The target is a FAS1 domain-containing protein from the alga Emiliania huxleyi, and the sequence used here may be a single domain of it. The site combines a helical surface with neighboring loops, offering exposed hydrophobic side chains, backbone groups and some acidic residues. The binder is a 64-residue miniprotein with three helices.

Target sequence: MSIAQVACDPSLDATVGTLCAAVGASSAVADALSNSGSYTVFAPTNGAFAALDQTFLQSVLADDATVTALLQKHALGSEVPASVALTLENSAQTTLNGEDITVDGSTGSVLVTPSILGGPSTVISADVQTSNGVIHVVDKVLALAALVPPPSPPPPAAP

Starting binder: MSKRERRRMERRIIRREVRRGLRKGYSPEEIFREIMSDKLFMRFMLKKDPGAEEMLRRVIEELA

Computed backbone of the complex, before any changes:
Amino acid sequence: MSIAQVACDPSLDATVGTLCAAVGASSAVADALSNSGSYTVFAPTNGAFAALDQTFLQSVLADDATVTALLQKHALGSEVPASVALTLENSAQTTLNGEDITVDGSTGSVLVTPSILGGPSTVISADVQTSNGVIHVVDKVLALAALVPPPSPPPPAAP
Amino acid sequence: MSKRERRRMERRIIRREVRRGLRKGYSPEEIFREIMSDKLFMRFMLKKDPGAEEMLRRVIEELA
């Protein structure tokens, strides 16, 4: 099964069903991830998508060019298994949309950071094998501007 | 979504990202450049609302 087929596998709907819907909304990404090649995809969970501003998310999913840019930020044009990712130390990796993400394995978990302003996303399930690459499930969507829900009330001052 | 609702959403998103950059110690110029170069921001904000660039400048000026 290709990356596109695995992302939309019914057995994974509870984990990455929102990603599946997003891939279906992008003709370019659906095509690229169904073809031969060697890709790495950082697949956000449904919980990761639920943490986004939902007005933003729905607007993105309604626009092919915008959802394409979002999804291409989650894909590398080469296969990077977890064994390689764990050796990386804040290493810039160029995504399919031409922007870099930073991969760091030095803490013992693989952390993926979408930009200098963005916070890290953690690979929570690594090395899902496909016919055209590898999928790593991550706990945050890799985007700059809209990933974090409105702030909760600030915690009490530290003791 | 209405024009007013869209601008409210854009301001909310921009303020959060600018505050994050300032907390990390980045200069206003670095924050502006990073946000303006982001392809999602370009396609979602700037192409659909050209006023988003001015909003970004005003938010940086306000919060910096």

Every structure and effect described here comes from computer prediction, and none has been measured.

In the starting model, the binder's first and third helices meet around the target's Phe56, while its second helix lies against the target's Ile116 and Leu117. Salt bridges join binder Arg12 to target Asp53 and binder Lys48 to target Asp63. Each variant adds mutations to the running best, which begins as this design.

## Variant 1: Y26S

Against the running best, Y26S likely loses on binding. The binder's Tyr26 sits in the loop after the first helix and rests against the target's Ile116. Serine is too small to offer the same cover, which may explain the loss, but the variant cannot be placed reliably on the target, so its contacts are unknown. Tyr26 stays.

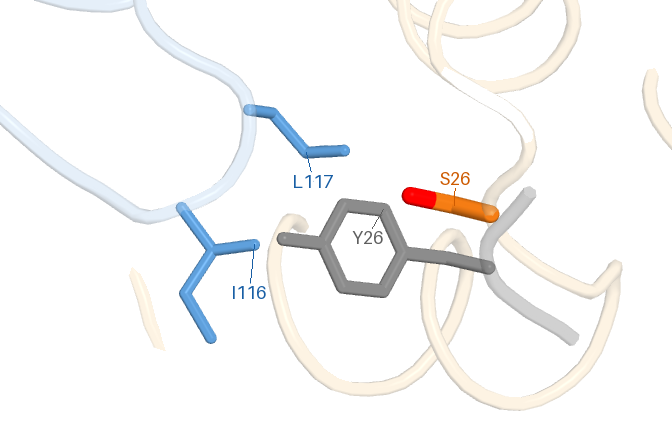
Y26S beside the target's Ile116 and Leu117, with the old side chain in gray, the new one in orange and target residues in blue. Here and below, any dashes link polar atoms that lie close in one sampled model; the text follows the consensus of the predictions, so the two can differ.

## Variant 2: E17T

Where E17T is made, the binder's predicted affinity climbs. Glu17, in the first helix, lies against the target's Leu144 and Ala145. Threonine keeps Leu144, meets Leu117 and Ala146, and hydrogen bonds to the Ala146 backbone. The binder's Ile31 also reaches Leu117, although its Lys24 loses a hydrogen bond to that residue's backbone. A short, uncharged side chain plausibly suits these nonpolar surroundings better than a carboxylate. E17T is carried forward.

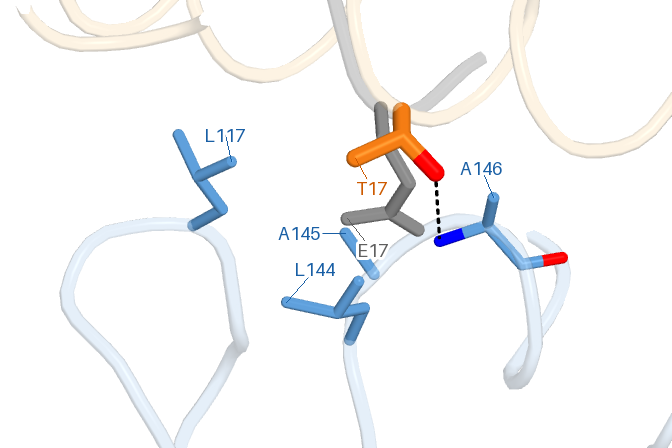
E17T with the target's Leu117, Leu144, Ala145 and Ala146.

## Variant 3: D38P

If D38P were made, binding would probably be compromised. Asp38, in the loop before the binder's third helix, touches the target's Leu144 and sits near the like charge of its Glu99. Proline removes that charge but only grazes Glu99 and leaves Leu144. The binder also loses contacts from Thr17 to Leu144, Ile31 to Leu117 and Lys24 to the Gly118 backbone. Proline's rigid ring may distort the loop enough to outweigh any electrostatic relief. Asp38 is retained.

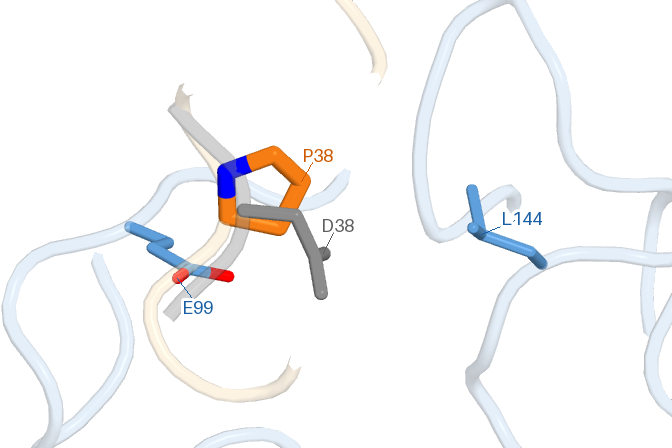
D38P near the target's Glu99 and Leu144.

## Variant 4: I13F and R20K

With I13F and R20K, both in the first helix, the binder is predicted to bind less readily. Ile13 touches the target's Phe56, Ala146 and Leu147, whereas phenylalanine trades Phe56 for Leu144. Lys20 meets the target's Ala145 just as arginine does. The lost Phe56 contact is the more visible suspect, but the two effects cannot be separated. Neither mutation is kept.

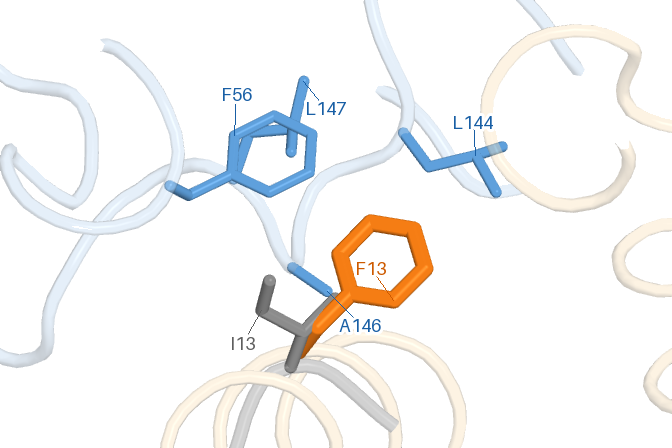
I13F among the target's Phe56, Leu144, Ala146 and Leu147.

## Variant 5: M9Y

Probably, M9Y leaves the binder holding the target less tightly. Met9, in the first helix, lies across the target's Thr55 and Phe56. Tyrosine instead contacts Asp53 and Pro150 and hydrogen bonds to the Val148 backbone. The binder shifts, losing its Arg12 salt bridge, the Ile13 contact with Phe56 and the Leu40 contact with Thr66. Flexible methionine seems to fit where a rigid ring cannot, and it stays.

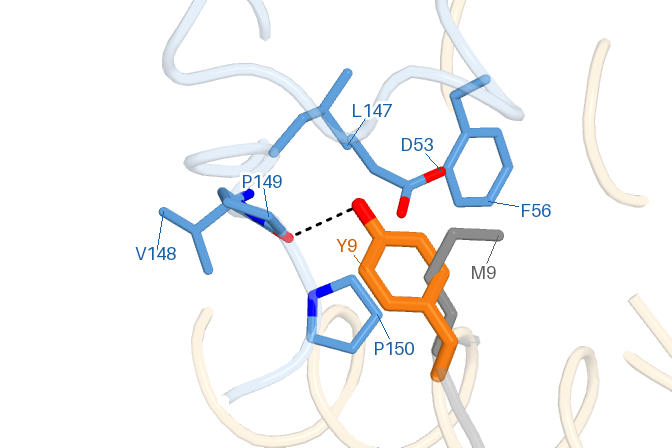
M9Y, with the old binder overlaid on the new pose, near the target's Asp53, Phe56, Val148 and Pro150.

## Variant 6: M1F and K39A

The pair M1F and K39A likely loses to the running best on binding. At the binder's N-terminus, phenylalanine makes fuller contact with the target's Thr55 and Ser59 than methionine does. In the third helix, Lys39 lies along the target's Asn97 and Glu99 and hydrogen bonds to the Asn97 backbone. Alanine keeps only a hydrogen bond from its own backbone to Glu99. Losing the lysine contacts may outweigh the terminal gain, though neither mutation is tested alone. Both are dropped.

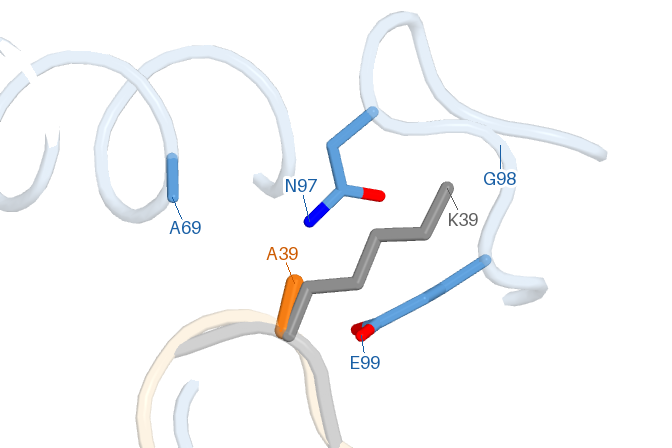
K39A beside the target's Asn97, Gly98 and Glu99.

## Variant 7: R43M

Where R43M is made, predicted affinity is about the same. Arg43, in the third helix, only skims the target's Ala65, Thr66 and Ala69, and methionine settles against Ala65. Exchanging a charged chain for a nonpolar one to so little effect suggests a peripheral position. The running best keeps Arg43.

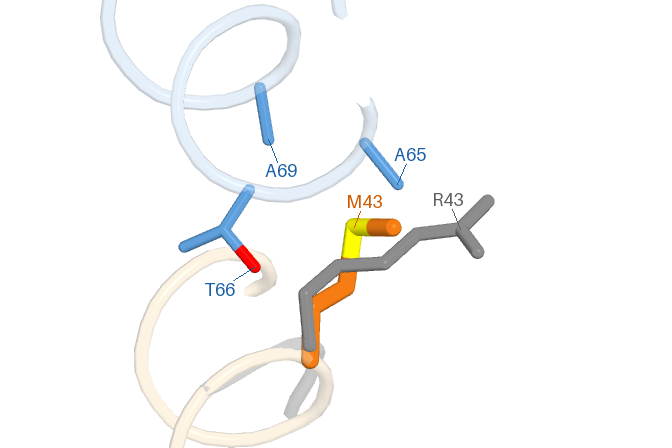
R43M next to the target's Ala65, Thr66 and Ala69.

## Variant 8: R12F

If R12F were made, binding would probably suffer. This first-helix arginine gives up its salt bridge to the target's Asp53, and phenylalanine lies against Val148, Pro150 and Pro151 instead. The binder's Met9 loses Thr55, Ile13 loses Phe56 and Leu40 loses Thr66. As with M9Y, new contacts along the target's proline-rich tail come at the expense of its helical surface, apparently a poor exchange. Arg12 remains.

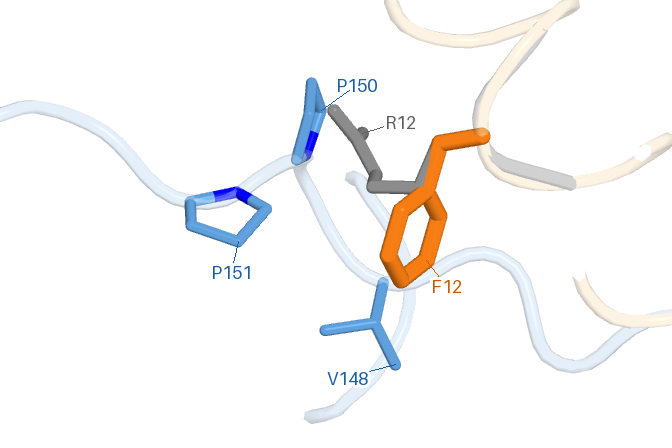
R12F, with the old binder overlaid on the new pose, beside the target's Val148, Pro150 and Pro151.

## Variant 9: F44A

Carrying F44A, the binder is predicted to bind the target far more readily. Phe44, in the third helix, touches the target's Phe56, Ser59, Val60 and Thr66, while alanine keeps only Phe56. Its neighbors, however, find new partners: the binder's Met45 reaches Phe56, Leu40 exchanges Thr66 for Val60, and Ile13 meets Asp53. The ring may have been propping the surfaces apart, so that removing it lets the helix seat better. A residue with many contacts can still be too large for its place. F44A joins the running best.

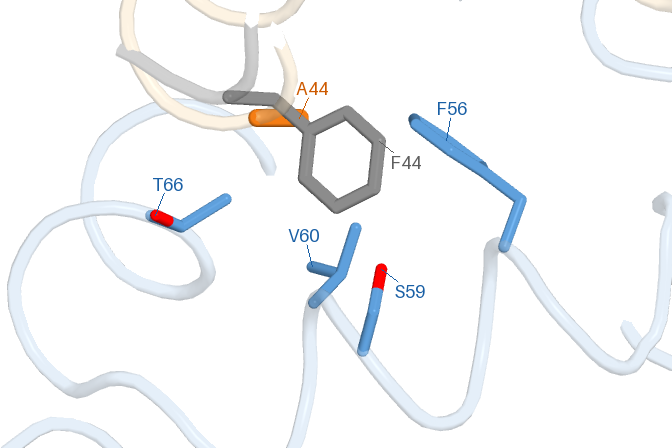
F44A facing the target's Phe56, Ser59, Val60 and Thr66.

## Variant 10: E34N and I35L

Probably, E34N and I35L together leave the binder holding the target more tightly. Both lie in the second helix. Asn34 keeps glutamate's contacts with the target's Ile116 and Leu117 without the charge, and Leu35 adds Leu144 to isoleucine's contact with Leu117.

Elsewhere, the binder's Arg16 gains a salt bridge to Asp53 and a hydrogen bond to the Ala146 backbone, while Ile13 leaves Asp53, Thr17 leaves Leu144 and Lys24 loses its bond to the Ile116 backbone. Bridging two target leucines is a plausible benefit, but the credit belongs to the pair. Both mutations are carried forward.

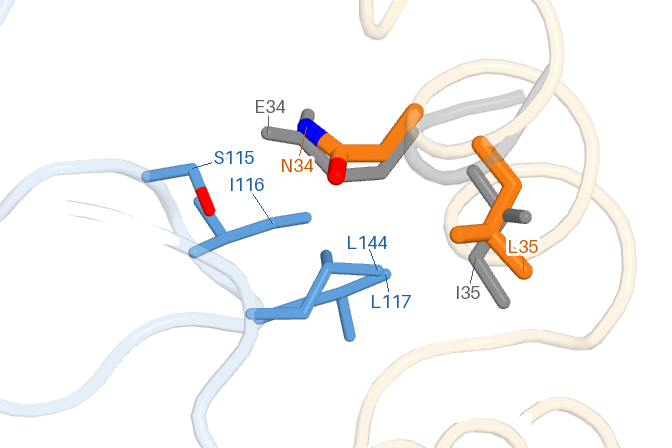
E34N and I35L with the target's Ser115, Ile116, Leu117 and Leu144.

## Variant 11: L35A

Against the running best, L35A likely loses on binding by a wide margin. Alanine scarcely reaches the target's Leu117 and Leu144, and the binder's Arg16 loses its hydrogen bond to Ala146. New contacts from binder Lys24 to the Gly118 backbone and Asp38 to Leu144 do not compensate. Here the larger side chain seems to fill space that needs filling, so Leu35 stays.

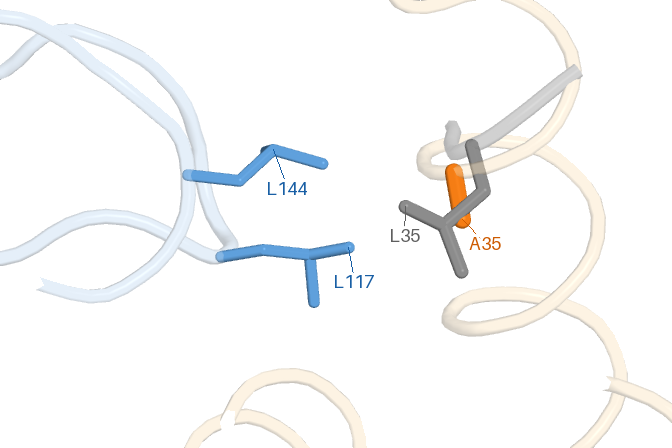
L35A opposite the target's Leu117 and Leu144.

## Variant 12: I13L

Where I13L is made, the binder's predicted affinity slips. Leucine preserves isoleucine's contacts with the target's Phe56 and Leu147 and adds Asp53, so the contacts do not explain the loss. Isoleucine's branched shape may simply fit better, which would also agree with the earlier phenylalanine variant. Ile13 is kept.

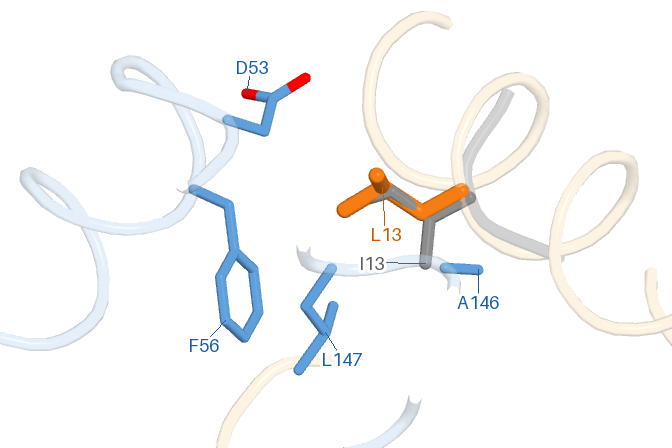
I13L among the target's Asp53, Phe56, Ala146 and Leu147.

## Variant 13: R16E and D38N

If R16E and D38N were made, binding would probably be severely compromised. Arg16, in the first helix, pairs with the target's Asp53, hydrogen bonds to the Ala146 backbone and lies against Pro149 and Pro150. Glutamate merely touches Ala146. Asn38 removes the like charge near Glu99 but only brushes that residue and Leu144.

The binder's Lys48 also loses its salt bridge to Asp63, while Lys24 regains the Ile116 backbone and Phe41 meets Leu144. Reversing the charge near Asp53 is the likelier cause, though it is not isolated. Neither mutation is adopted.

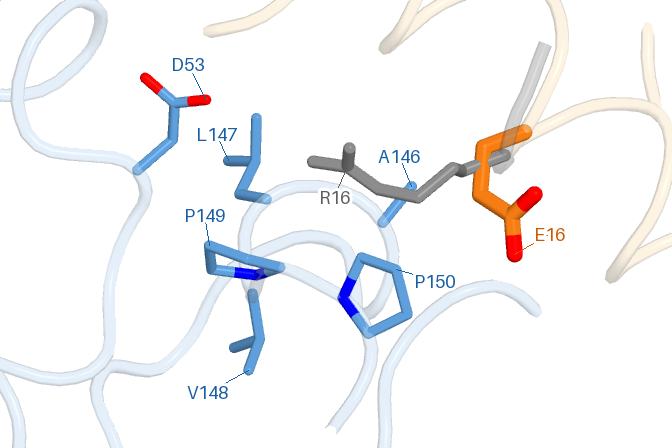
R16E near the target's Asp53, Ala146, Pro149 and Pro150.

## Variant 14: I31Y

With I31Y, the binder is expected to bind the target far less readily. Both side chains at this second-helix position touch the target's Leu117, so the contacts leave the large drop unexplained. Tyrosine might crowd the interface or disturb the binder's own core. Ile31 remains.

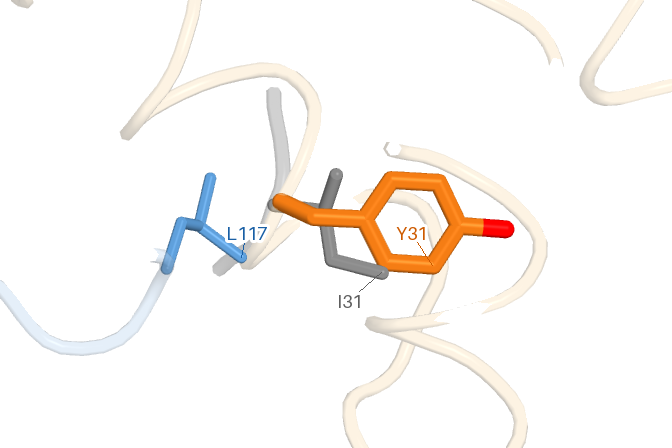
I31Y beside the target's Leu117.

## Variant 15: L35Q

Probably, L35Q leaves the binder holding the target much less tightly. Glutamine is close to leucine in size but polar, and it hardly meets the target's Leu117 and Leu144. The first helix also rearranges: Ile13 trades Leu147 for Ala145, Arg16 loses Pro150 and its Ala146 hydrogen bond, and Arg20 reaches Leu117 and Gly118. Together with L35A, this suggests that position 35 needs both bulk and nonpolar character. Leu35 is retained.

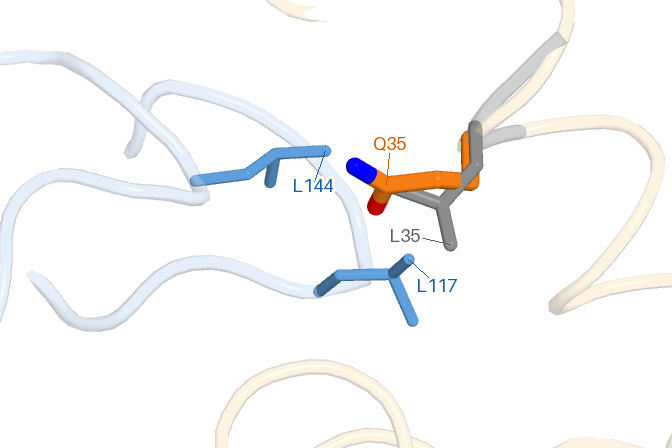
L35Q opposite the target's Leu117 and Leu144.

## Variant 16: D38S and L40A

Against the running best, D38S with L40A likely loses heavily on binding. Ser38 sheds the charge and has little contact with the target's Glu99. In the third helix, Leu40 spans the target's Phe56, Val60 and Leu70, whereas alanine reaches only Ala69 and Leu70. The binder's Ala44 moves from Phe56 to Thr66, Arg43 loses Ala65 and Thr66, and Phe41 gains Leu144. Emptying a hydrophobic hollow is a reasonable explanation, although serine may contribute. Both mutations are set aside.

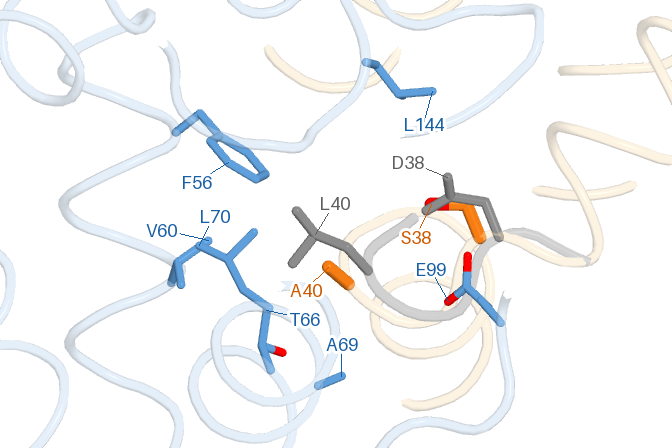
L40A and D38S with the target's Phe56, Val60, Leu70, Glu99 and Leu144.

## The resulting design

The best design overall is variant 10, which carries E17T, E34N, I35L and F44A. It is predicted to bind far better than the start, and its interface is modelled with confidence.

Final binder: MSKRERRRMERRIIRRTVRRGLRKGYSPEEIFRNLMSDKLFMRAMLKKDPGAEEMLRRVIEELA

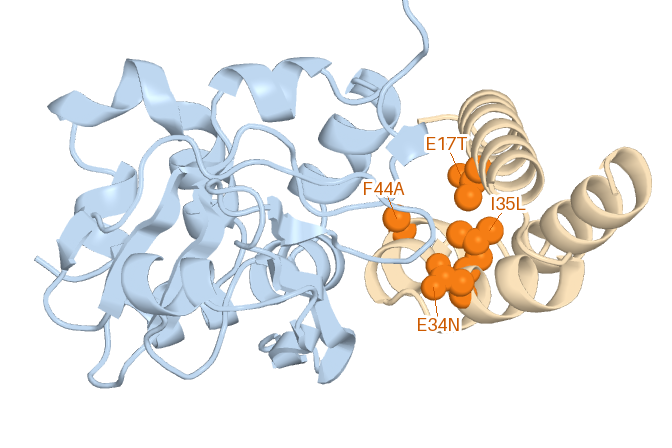
The final complex, with the target in pale blue, the binder in pale orange and side chains that differ from the start as orange spheres.

## What this target wants

The predictions favor closely fitted side chains on two hydrophobic patches. Around the target's Phe56, Val60 and Leu70, they favor the binder's Met9, Ile13 and probably Leu40, with a small residue at 44 that lets Met45 join in. Around the target's Ile116, Leu117 and Leu144, they favor leucine at binder position 35, isoleucine at 31, uncharged threonine at 17 and tyrosine at 26. Asn34 is supported only in combination with Leu35.

At the edges, the models favor positive charge: binder Arg12 and Arg16 facing target Asp53, Lys39 along Asn97 and Glu99, and Lys48 facing Asp63. The evidence is most direct for Arg12, since Arg16 and Lys39 change only in pairs and Lys48 is never mutated. Position 43 tolerates arginine or methionine. Asp38 still sits near the target's Glu99, but no variant that removes its charge is predicted to bind better.

The predictions disfavor aromatic rings at binder positions 9, 12, 31 and 44, leucine at 13, alanine or glutamine at 35, serine at 26 and proline at 38. Less certainly, they also disfavor phenylalanine at 13, an acid at 16 and alanine at 39 or 40.